# Antibody Fv variants against a Rieske domain-containing protein

Target, a Rieske domain-containing protein from candidate-phyla bacteria: MARVKVLELAALPPGQAALVSVEGQDVALFHRGNEIFAIGNTCPHQGGNLADGFIEGTIVTCPLHGWEFDLPSGACMTIPGESVPRYAVTVEDGAVFLEEAP

Starting antibody Fv: VH: QVQLQQSGPRLVRPSQTLSLTCAISGDSVDGAIIYESWIRQSPSRGLEWLGRTLHKDEQLNDYAVSVKSRITVNPDTSRNQFTLQLNSVTPEDTALYYCARKVLYGVNGRQIIKFYWGQGTLVTVSS VL: QSALTQPASVSGSPGQSITISCTGTSSDIGASNTVNWYQQHPDKAPKVLLYEVSKRSSGVSSRFSGSKSGNTASLTISGLQAEDQADYHCSSKTTSETFVFGGGTKLTVL

The site included target strand residues Phe54, Glu56 and Glu68 and the loop around His65. In the starting design, CDR-H3 covered target Phe54 and Glu56, CDR-H1 and CDR-H2 met the stretch from His65 to Glu68, and the light chain lay against Gly57. Binder residues are marked heavy or light and numbered sequentially along each chain. All structures and outcomes were computed, and none was measured.

## Heavy-chain contacts around target Phe54 and His65

In trial 1, heavy I33Y was expected to lower affinity for the target sharply. Heavy Ile33, in CDR-H1, had rested against target Phe54, His65 and Gly66, whereas the variant could not be placed reliably. The rigid aromatic ring may have been too bulky for that space.

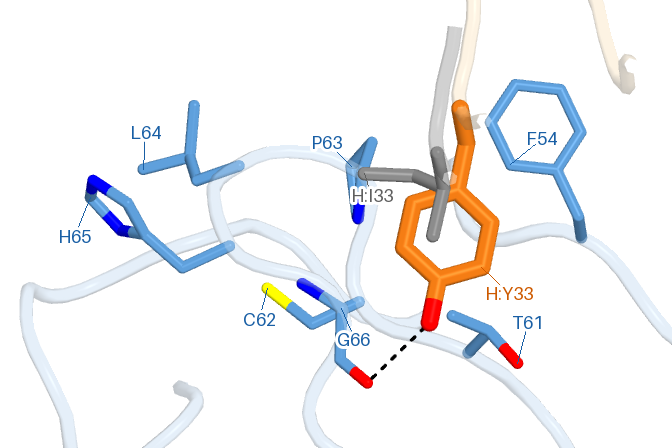
Heavy I33Y near target Phe54, His65 and Gly66, with the old side chain gray, the new one orange and target residues blue. In every panel, a dashed line is a polar contact in that particular model; the text goes by what most predictions agree on, which may be fewer bonds.

Trial 2 assessed heavy Q111M in CDR-H3, and the variant was predicted to bind far less strongly than the running best. The glutamine had contacted target Phe54 and Ile55 and hydrogen-bonded to the Ile55 backbone. No dependable binding mode emerged with methionine, possibly because it lacks the amide that made this bond.

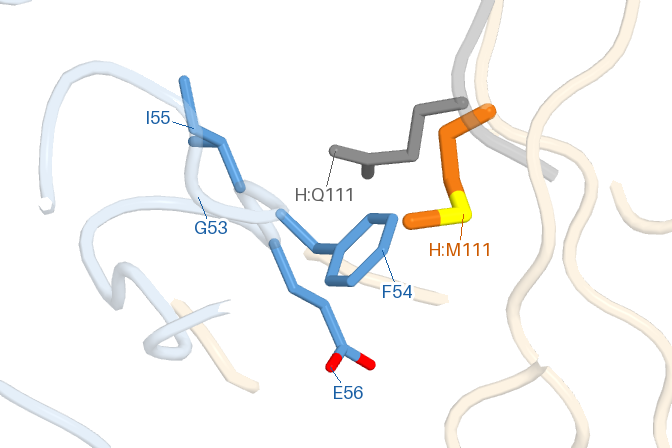
Heavy Q111M, superposed on the earlier pose, beside target Phe54 and Ile55.

For heavy G106K in trial 3, predicted binding improved greatly. This CDR-H3 glycine had only grazed target Phe54. Lysine lay against the ring and hydrogen-bonded to the backbone of target Asp52 and Gly53, so its long aliphatic stem and terminal amine probably both contributed. The variant replaced the starting design as the running best.

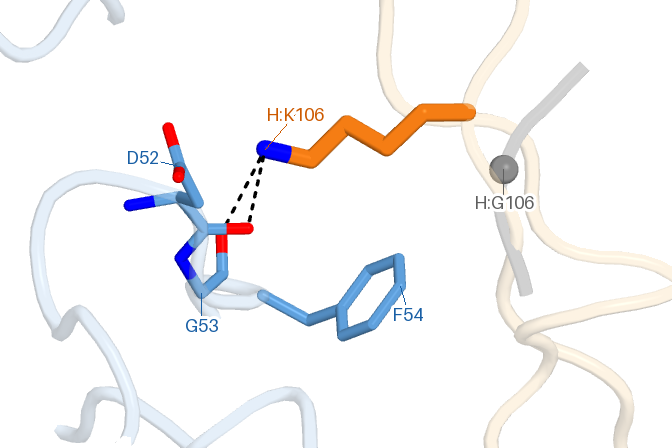
Heavy G106K with target Asp52, Gly53 and Phe54.

When heavy D57Y was introduced into CDR-H2 in trial 4, modelled binding stayed about the same. Tyrosine retained contact with target His65 but lost the aspartate's hydrogen bond to it. Neighboring heavy Lys56 traded its His65 contact for a hydrogen bond to the target Pro63 backbone, perhaps in compensation. The substitution was not kept.

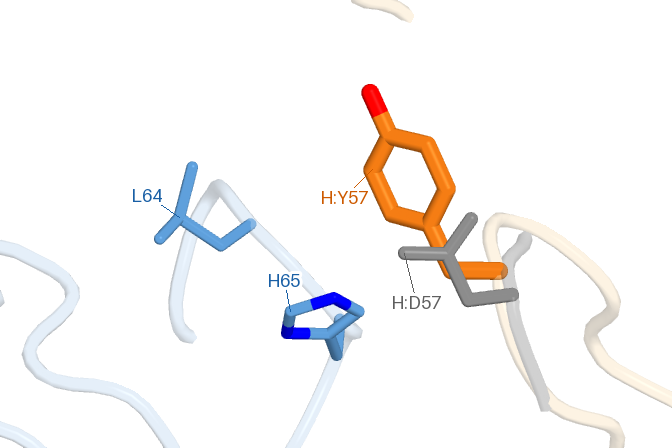
Heavy D57Y beside target Leu64 and His65.

In trial 5, calculations indicated that heavy L104M favored complex formation. Methionine preserved this CDR-H3 position's packing against target Phe54 and also reached Thr61, suggesting that a longer, unbranched side chain followed the strand surface better. It was carried forward.

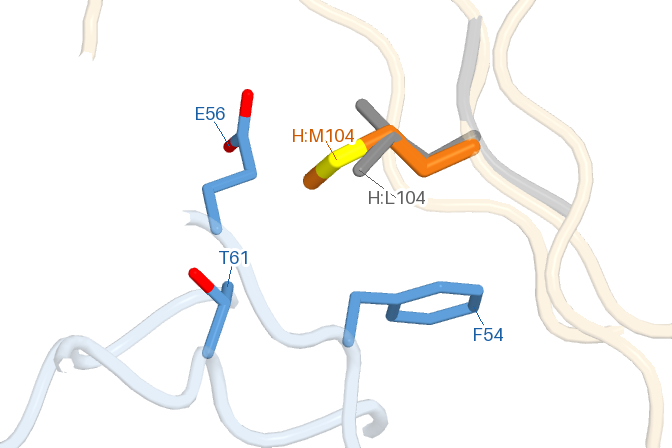
Heavy L104M with target Phe54, Glu56 and Thr61.

## The target Glu56 strand and His65 loop

Light T34V, in trial 6, was expected to lower affinity. The CDR-L1 threonine had made no stable target contact, while valine pressed against target Glu56. Placing a nonpolar group beside that carboxylate, the salt-bridge partner of heavy Lys102, may have cost more than the contacts gained by heavy Ile33 and Tyr35 returned. Threonine was retained.

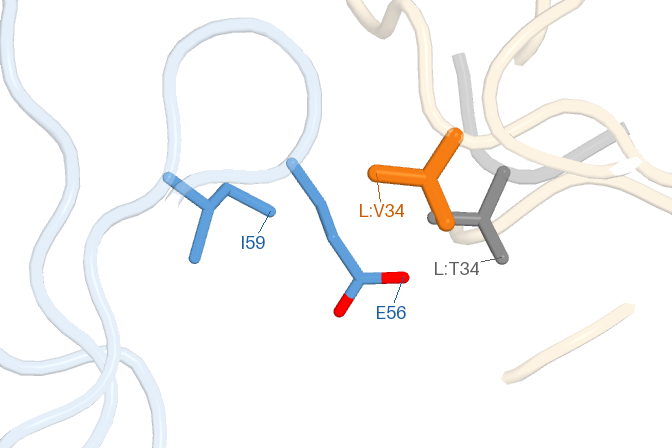
Light T34V near target Glu56 and Ile59.

Trial 7 assessed heavy I33M/D57T/M104L, which was predicted to bind about as strongly as the running best. Heavy Met33 added target Thr61 and Gly66 to its contacts, and heavy Thr57 kept the hydrogen bond to target His65 without the packing. Heavy Leu104 touched target Glu56 instead of Thr61. Gains elsewhere may have offset the return to leucine, but the effects could not be separated, and the set was not adopted.

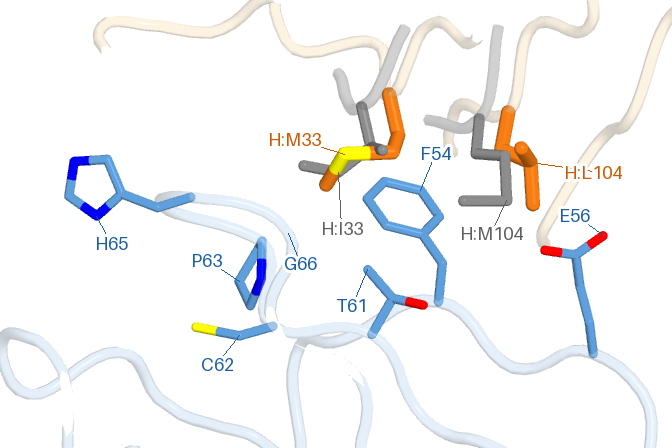
Heavy I33M/M104L with target Phe54, Glu56, Thr61, Pro63 and Gly66.

For heavy K56Y in trial 8, computed binding deteriorated. The CDR-H2 lysine had lain along target Leu64 and His65, but tyrosine found no lasting partner, and heavy Asp57 also lost its packing against His65. A rigid ring probably fitted poorly beside this loop, and the running best was unchanged.

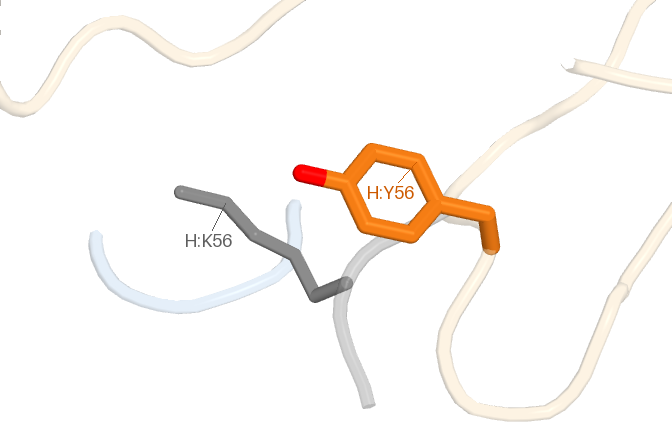
Heavy K56Y, with the old binder superposed on the new pose and no target residue close enough to draw.

## Target Glu68 and the surrounding surface

When heavy G31W/Y35H/K102Y/Q111Y was introduced in trial 9, predicted binding weakened severely. The set replaced three polar anchors: heavy Tyr35 to target Glu68, heavy Lys102 to target Glu56, and heavy Gln111 to the target Ile55 backbone. It also put tryptophan where glycine had skimmed target Phe54. No reliable complex was obtained, and no single substitution in the discarded set could be blamed.

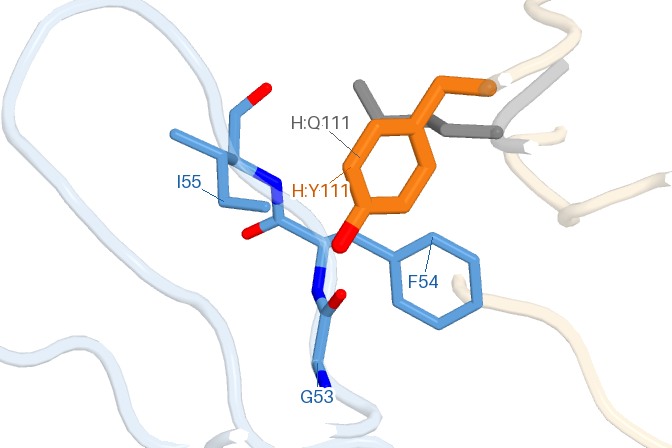
Heavy Q111Y, superposed on the earlier pose, with target Gly53, Phe54 and Ile55.

In trial 10, calculations indicated that heavy Y35L/L54I/K56R with light K55S strongly disfavored complex formation. Heavy Leu35 lost contact with target Glu68, and heavy Asp57 disengaged from target His65. Heavy Ile54 met target Gly66, heavy Arg56 hydrogen-bonded to the target Leu64 backbone, and light Ser55 removed a positive charge near target Arg32. These apparent gains seemed insufficient to cover the losses, and the set was dropped.

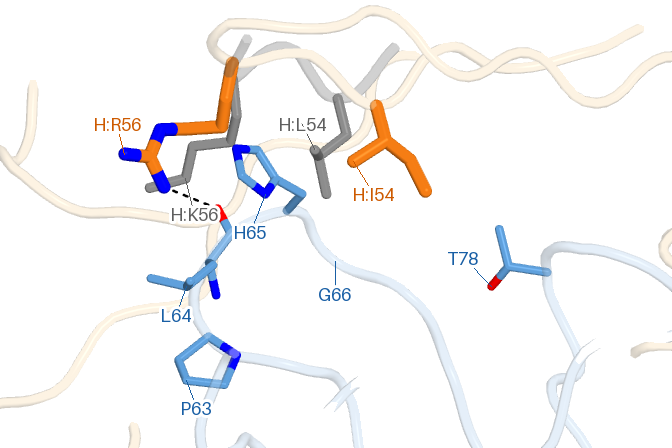
Heavy L54I/K56R near target Leu64, His65 and Gly66.

Heavy Y35F with light S32N/N33G, in trial 11, was expected to raise affinity. Unlike the serine before it, light Asn32 engaged the target, hydrogen-bonding through its backbone to Thr58 and touching Ile59, which light Lys93 now also contacted. Light Gly33 gave up most of the contact with target Gly57, but its flexibility may have let CDR-L1 settle closer. Heavy Phe35, lacking a hydroxyl, lost the hydrogen bond to target Glu68. All three were carried forward, with their individual contributions unresolved.

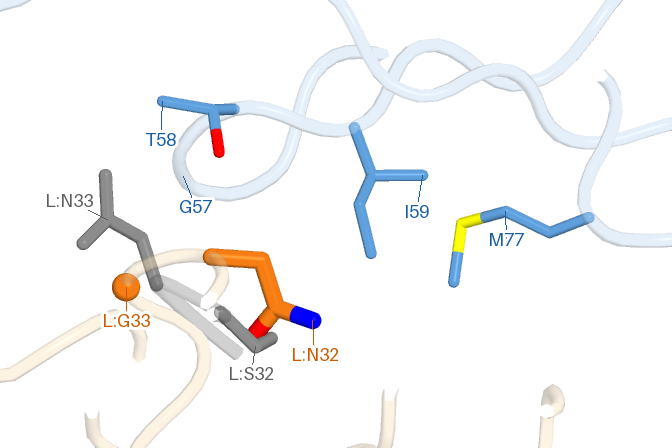
Light S32N/N33G with target Gly57, Thr58, Ile59 and Met77, the old binder superposed on the new pose.

Trial 12 assessed heavy K56S, and the variant was modelled to bind about as strongly as the running best. By then the lysine only brushed target Pro63, Leu64 and His65, so little was probably lost when serine made no stable contact. A small residue seemed easier to accommodate than tyrosine had been, although the backgrounds differed. Lysine was retained.

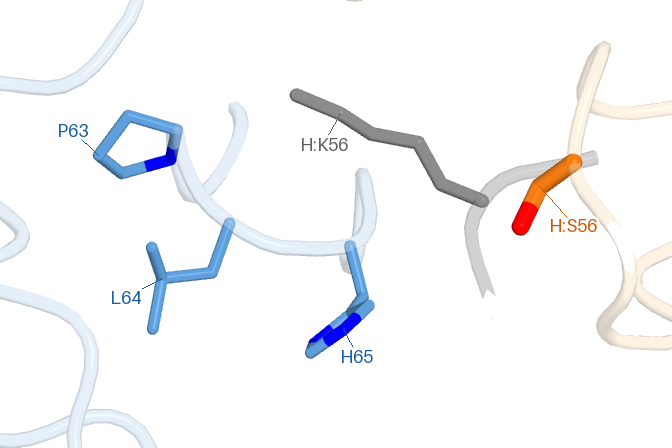
Heavy K56S beside target Pro63, Leu64 and His65.

For heavy E58L/L60V with light N32H/E97N in trial 13, predicted binding improved. Light His32 kept the backbone pairing with target Thr58, reached Met77 and hydrogen-bonded to Asp70. In CDR-L3, light Asn97 lost the glutamate's bonds to target Thr78 but replaced a like-charge approach to Glu68 with a hydrogen bond. Heavy Leu58 lost the hydrogen bond to target His45, while heavy Val60 maintained contact with target Thr78. A better match to the acidic strand was a plausible explanation, though no substitution was tested alone. The variant became the running best.

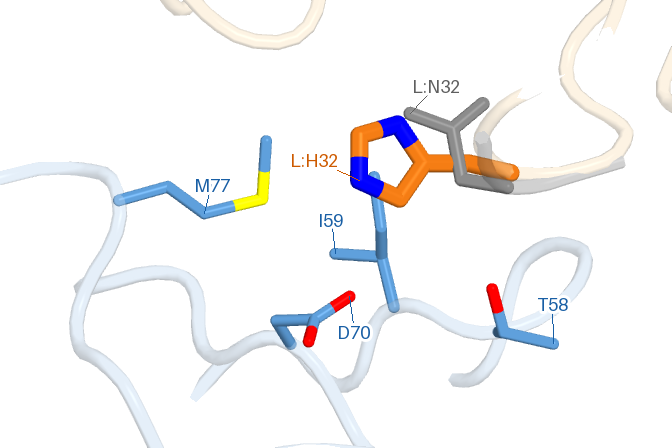
Light N32H with target Thr58, Ile59, Asp70 and Met77.

When heavy L54Y was introduced into CDR-H2 in trial 14, computed binding stayed about the same. Tyrosine kept the leucine's contact with target Gly66 and added hydrogen bonds to Glu68 and Thr78. The richer contacts did not explain the neutral result, and leucine remained.

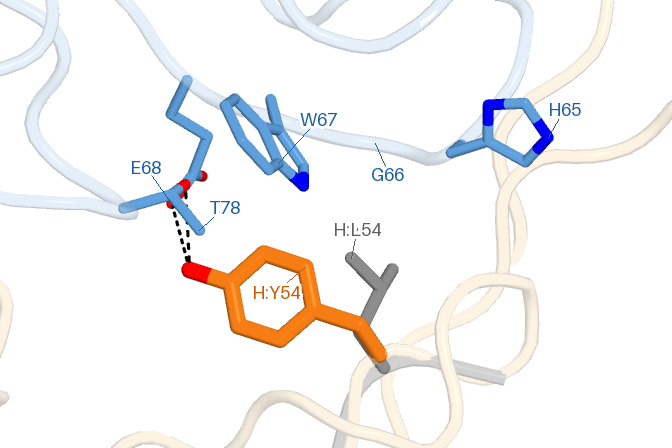
Heavy L54Y with target Gly66, Glu68 and Thr78.

## The target backbone beside Phe54

In trial 15, calculations indicated that heavy D30S/Q111R with light T95R disfavored complex formation. Heavy position 30 and light position 95 had no stable target contact before or after. Heavy Arg111 exchanged the bond to target Ile55 for backbone bonds to Ala51, Asp52 and Gly53, while heavy Lys106 lost its bond to Gly53. The two cationic side chains may have competed for the same carbonyls, although the other substitutions could have contributed. The set was not kept.

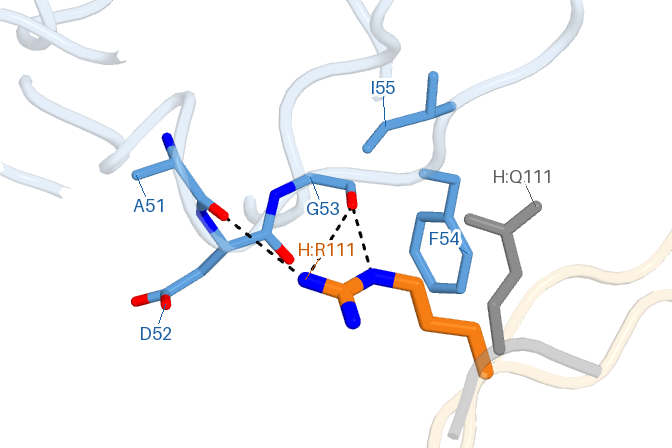
Heavy Q111R with target Ala51 through Ile55.

## The complete interface

The best design came from trial 13 and was predicted to bind far more strongly than the start, with a confidently modelled interface. It carried heavy Y35F/E58L/L60V/L104M/G106K and light S32H/N33G/E97N.

Final Fv: VH: QVQLQQSGPRLVRPSQTLSLTCAISGDSVDGAIIFESWIRQSPSRGLEWLGRTLHKDLQVNDYAVSVKSRITVNPDTSRNQFTLQLNSVTPEDTALYYCARKVMYKVNGRQIIKFYWGQGTLVTVSS VL: QSALTQPASVSGSPGQSITISCTGTSSDIGAHGTVNWYQQHPDKAPKVLLYEVSKRSSGVSSRFSGSKSGNTASLTISGLQAEDQADYHCSSKTTSNTFVFGGGTKLTVL

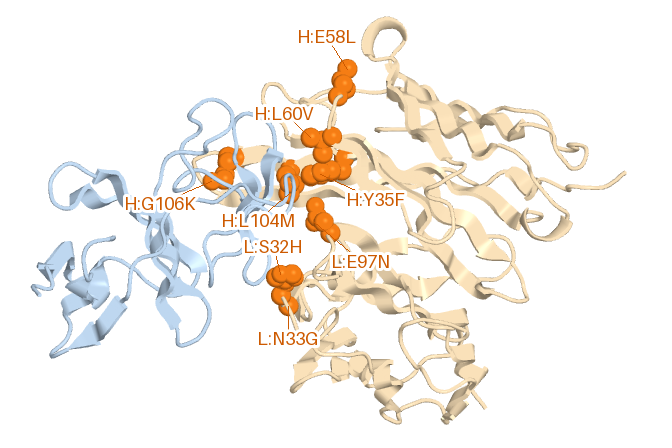
The final complex, with the target pale blue, the binder pale orange and side chains that differ from the start as orange spheres.

The predictions favored aliphatic packing around target Phe54, supplied by heavy Ile33, Met104 and the stem of Lys106. Beside it, they favored hydrogen bonds to the target backbone from the amine of heavy Lys106 and the amide of heavy Gln111. Complementary charges framed this core: heavy Lys102 with target Glu56, heavy Arg52 and light Lys93 with target Glu68, and light Glu52 with target Arg32. The preferred combinations also paired the light His32 backbone with target Thr58 and placed neutral, polar light Asn97 beside target Glu68.

The predictions disfavored tyrosine at heavy 33 or 56, valine at light 34, and every variant that replaced heavy Gln111. Histidine and leucine at heavy 35 appeared only in unfavorable combinations, leaving phenylalanine or tyrosine the safer choice. Heavy 54 and 57 tolerated change, but without a predicted gain.